The target is RNA polymerase subunit sigma-70 from Bacillales.

Target sequence: MKINEHNFIKYLQGGKENALDYVIDHYLPLIKGVVLKILGPLDINDIIKECCNDILLSIWKNAKKFNGDAADFQKWVCVIAKYKAIDYYRMVIKKKESPSLDIELTPSDSLKYESTYLEEQENIQAIISTLKPVDQKIFIMRYLLDFDTEEIAHQLQMTKSAIDNRLYHGRKKLKKDLGGMPIEKSV

Starting minibinder: GLSPEEQKAAERRANLQWLAFLKGVLAKLKEQLAYQERLERENEAELKKGNKAAYRPFWRAFVLIRAIKERIRYLQIYIAITKGKL

Every structure and every effect on binding here comes from a computer model's assessment of the interface, with nothing measured.

## Trial 1: Positions 21, 70, 78 and 81

We begin with Phe21His, Glu70Tyr, Tyr78Ile and Ile81Phe, which together are predicted to impair binding. Binder position 70 loses its salt bridge to target Lys61, while the other three lose hydrophobic contact with target Phe147 or Ile128. Any of these could matter, and the starting design remains our parent sequence.

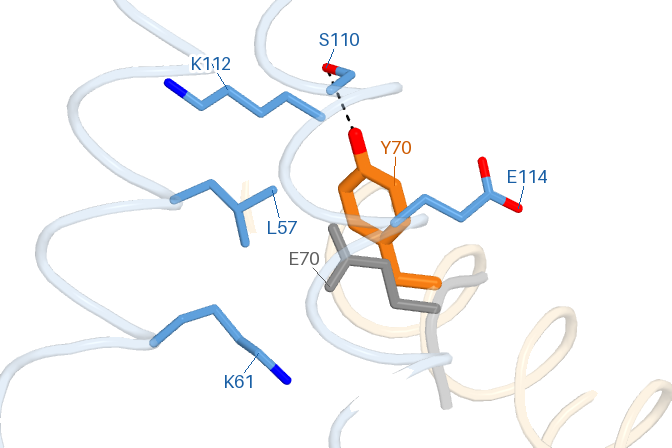
Glu70Tyr near target Leu57 and Lys61, with the old side chain gray, the new one orange and target residues blue. Throughout, dashed lines are the polar contacts of just the one model drawn; only those that persist from model to model count as bonds in the text.

## Trial 2: Position 60

With Arg60Phe, computed binding goes down sharply. The arginine forms a salt bridge with target Asp21, whereas phenylalanine finds no lasting partner, and binder Arg56 also loses its bridge to target Asp25. This acidic patch seems to want positive charge.

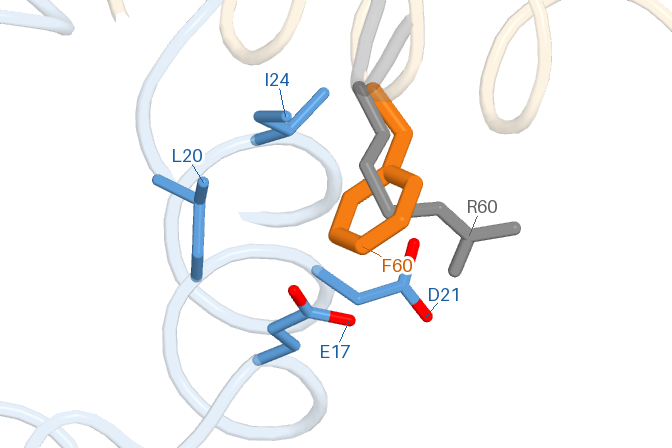
Arg60Phe beside target Glu17, Leu20, Asp21 and Ile24.

## Trial 3: Position 66

Arg66Ser comes out ahead in the prediction and joins the parent sequence. Notice that it gives up salt bridges to target Glu50 and Asp54. Serine instead hydrogen-bonds to target Asn53 and stays against Leu57, so a compact polar group may fit here better than a long charged one.

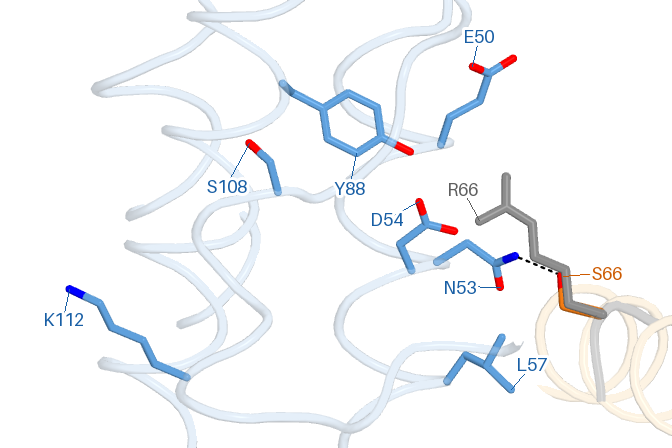
Arg66Ser among target Glu50, Asn53, Asp54 and Leu57.

## Trial 4: Position 40

Glu40Tyr, on the binder's first helix, is predicted to improve binding, and we carry it forward. The glutamate has no consistent contact, but tyrosine makes a hydrogen bond to target Lys49, perhaps thanks to its longer reach. Binder Val63 also gains contact with target Trp60.

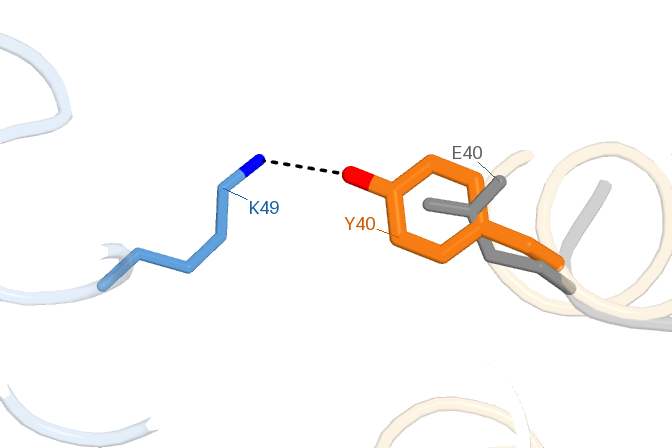
Glu40Tyr next to target Lys49.

## Trial 5: Position 63

Val63Leu, on the second helix, comes out behind in the prediction. Valine nestles against target Leu20, Leu56 and Trp60; leucine keeps those partners and adds Leu57. The contacts don't explain the drop, although the larger side chain may fit less comfortably.

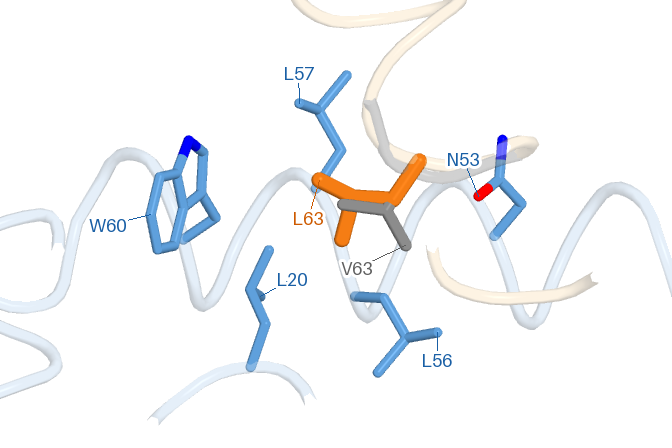
Val63Leu with target Leu20, Asn53, Leu56, Leu57 and Trp60.

## Trial 6: Position 63 again

Val63Ser sends computed binding far down. Serine adds a hydrogen bond to target Asn53 but abandons the hydrophobic cluster of Leu20, Leu56 and Trp60. Taken with the leucine result, this suggests a site that prefers a nonpolar side chain of about valine's size.

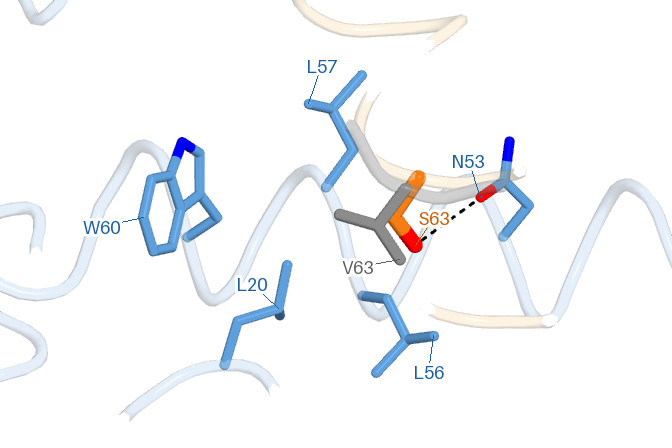
Val63Ser facing target Leu20, Asn53, Leu56 and Trp60.

## Trial 7: Position 18

Trp18Val leaves predicted binding about the same, so the parent sequence keeps tryptophan. The large ring lies across target Lys137, Ile140 and Met141, while valine reaches only Lys137. That extra coverage apparently contributes little.

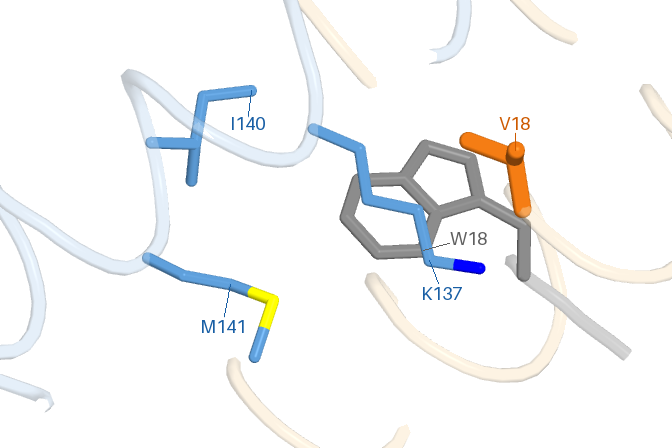
Trp18Val beside target Lys137, Ile140 and Met141.

## Trial 8: Back to position 66

Ser66Asn is predicted to impair binding. Asparagine only grazes target Asn53 and Leu57, and serine's hydrogen bond disappears. Since both arginine and asparagine trail serine, polarity alone seems insufficient, and small size probably matters too.

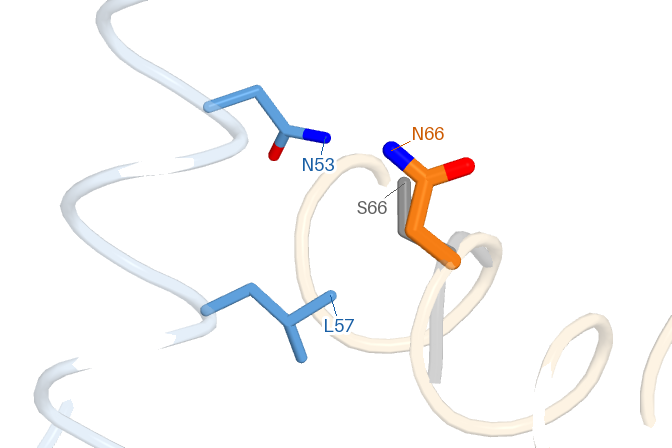
Ser66Asn with target Asn53 and Leu57.

## Trial 9: Positions 40, 62, 68 and 75

Now take Tyr40Glu, Phe62Glu, Ile68Phe and Leu75Phe together: the design comes out far behind in the prediction. Target Lys49 loses the tyrosine's hydrogen bond and the phenylalanine's ring, gaining a salt bridge from binder Glu62. Binder position 68 still has no regular partner, and position 75 still meets target Leu145. Undoing the tyrosine from trial 4 probably contributes, but we cannot divide up the blame.

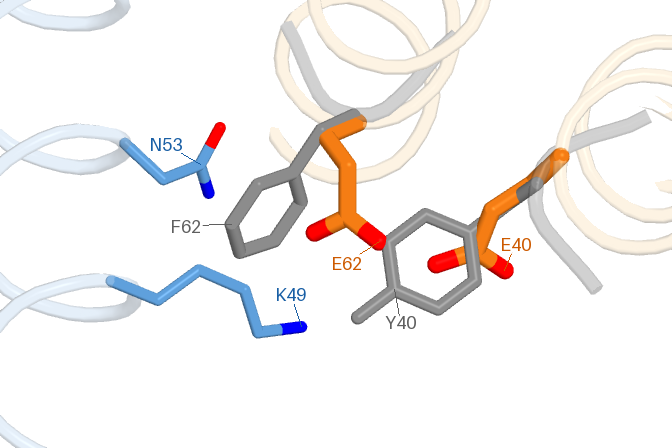
Phe62Glu and Tyr40Glu around target Lys49 and Asn53.

## Trial 10: Positions 59, 60, 62 and 66

With Trp59Ile, Arg60Gln, Phe62His and Ser66Phe, computed binding drops steeply. In the parent sequence, Trp59 spans a broad target surface including Ile24, Leu28, Cys52 and Leu56. Here the binder settles differently, with Ile59 toward target Leu20 and Leu57, His62 at target Asp21, and Phe66 at target Pro29. The salt bridge to Asp21 and serine's hydrogen bond are gone too, so several likely anchors vanish at once.

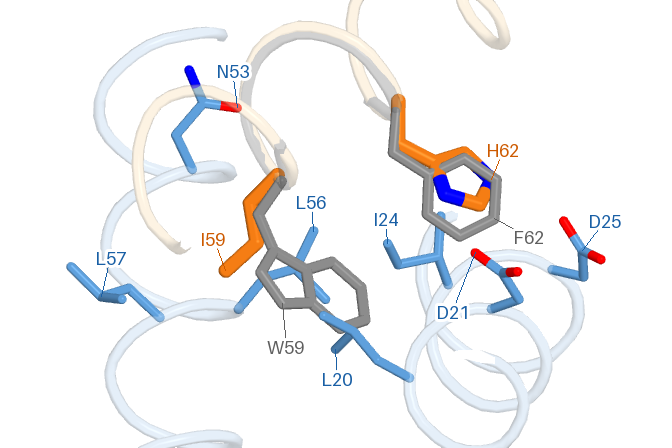
Trp59Ile and Phe62His near target Leu20, Asp21, Ile24 and Leu56, with the old binder superimposed on the new pose.

## Trial 11: Position 70

Glu70Asp makes no real difference to predicted binding, and glutamate stays. The shorter aspartate loses some surface contact with target Lys61 but preserves the salt bridge, suggesting that either acid can serve.

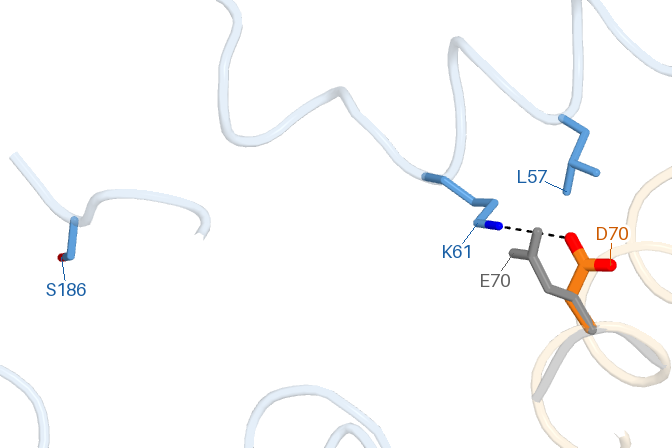
Glu70Asp near target Leu57 and Lys61.

## Trial 12: Positions 21, 62, 67 and 78

The combination of Phe21His, Phe62Ile, Ala67Leu and Tyr78Gly is predicted to impair binding severely. Binder Ile62 still meets target Lys49 and Asn53, and binder Leu67 makes fuller contact with target Leu57 and Trp60. However, position 21 lets go of target Met141 and Phe147, and position 78 largely leaves target Ile128 and Ile140. Those losses may outweigh the gains, and glycine may also destabilize the helix.

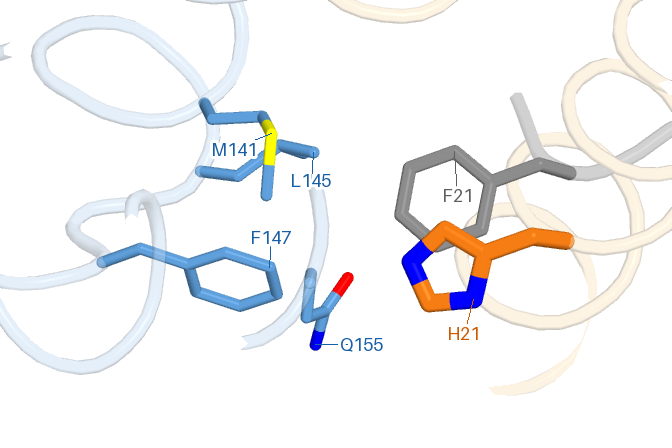
Phe21His among target Met141, Leu145, Phe147 and Gln155.

## Trial 13: Position 62

Phe62Lys comes out about level in the prediction and is not kept. Like phenylalanine, lysine lies along target Lys49 and Asn53, and it adds a salt bridge to Glu50, while binder Val63 loses touch with target Trp60. An aromatic ring therefore looks optional here.

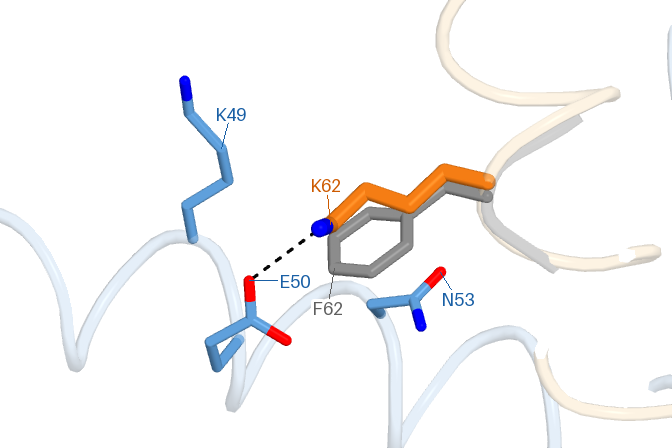
Phe62Lys alongside target Lys49, Glu50 and Asn53.

## Trial 14: Position 78

Computed binding is essentially unchanged by Tyr78Val, so tyrosine remains. Valine keeps contact with target Ile140 and trades Ile128 for Ile124. This hydrophobic stretch seems able to accommodate quite different shapes.

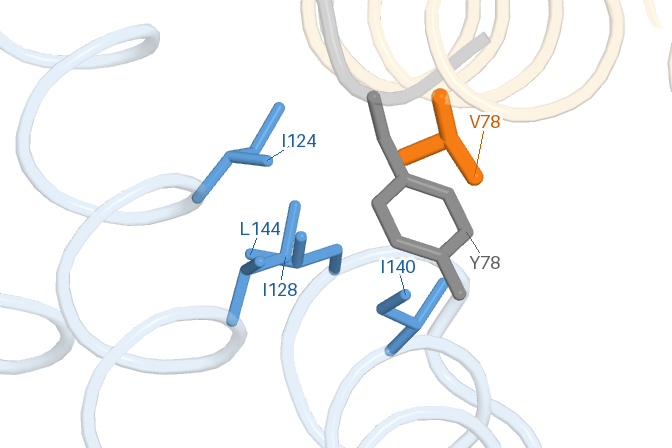
Tyr78Val with target Ile124, Ile128, Ile140 and Leu144.

## Trial 15: Positions 25, 71, 75 and 81

Together, Val25Ala, Arg71Lys, Leu75Ala and Ile81Leu come out ahead in the prediction, and all enter the parent sequence. Lysine keeps the salt bridge to target Asp146 and rests against Leu145, giving up arginine's hydrogen bond to the Leu144 backbone. The alanines only brush target Phe147 and Leu145, and position 81 leaves target Ile128. These mostly thinner contacts don't explain the gain, and no single mutation can take the credit.

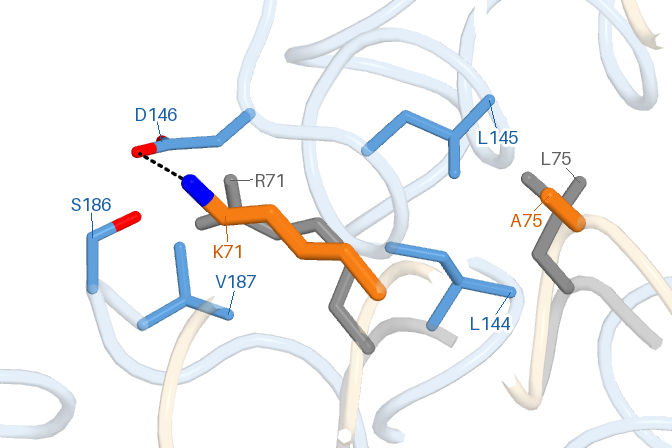
Arg71Lys and Leu75Ala beside target Leu144, Leu145 and Asp146.

## Trial 16: Positions 21, 25, 56 and 60

With Phe21Asp, Ala25Phe, Arg56Lys and Arg60Tyr, computed binding goes down a long way. Binder Asp21 keeps only target Gln155, through a hydrogen bond, although binder Phe25 takes over the hydrophobic contacts with target Met141 and Phe147. Binder Lys56 preserves the salt bridge to target Asp25, but binder Tyr60 exchanges the bridge to target Asp21 for contacts with Glu17 and Ile24. That loss echoes trial 2, and a charge beside a hydrophobic patch may add to the cost, though neither effect is isolated here.

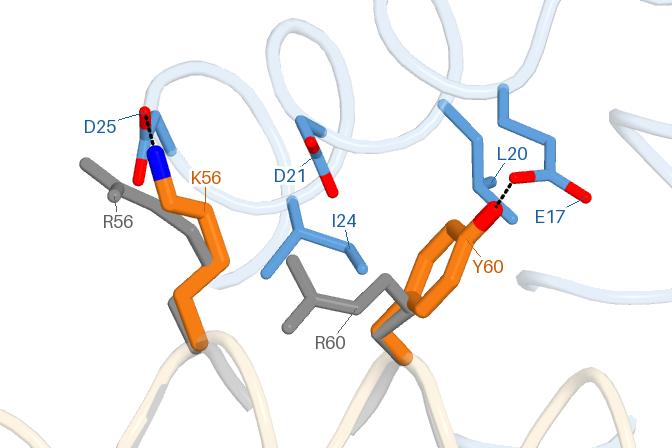
Arg60Tyr and Arg56Lys facing target Glu17, Asp21, Ile24 and Asp25.

## What this target wants

The best design overall comes from trial 15 and is far ahead of the start in the prediction. It carries Val25Ala, Glu40Tyr, Arg66Ser, Arg71Lys, Leu75Ala and Ile81Leu.

Final sequence: GLSPEEQKAAERRANLQWLAFLKGALAKLKEQLAYQERLYRENEAELKKGNKAAYRPFWRAFVLISAIKEKIRYAQIYIALTKGKL

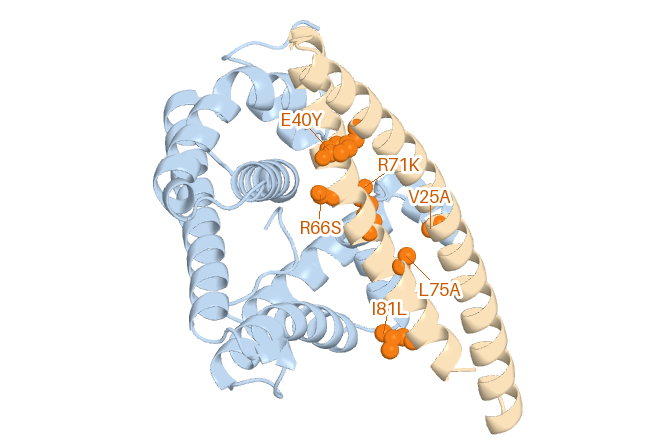
The final complex, with the target pale blue, the binder pale orange and side chains that differ from the start as orange spheres.

The predictions favor an interface carried mainly by the binder's second helix: arginine at 60 for target Asp21, a compact hydrophobic valine at 63 for target Leu20, Leu56 and Trp60, and a small serine at 66 for target Asn53. Binder Trp59 looks like a broad anchor, though it is never changed alone. Around this core, the modelled interface keeps an acid at 70 for target Lys61, and positive charges at 56 and 71 for target Asp25 and Asp146.

On the first helix, the predictions favor tyrosine at 40 for target Lys49 and, less certainly, phenylalanine at 21 for target Met141 and Phe147. There is room to vary, with valine tolerated at 18 or 78 and lysine at 62. They argue against an aromatic replacement for binder Arg60, a polar or larger residue at 63, and a side chain bulkier than serine at 66.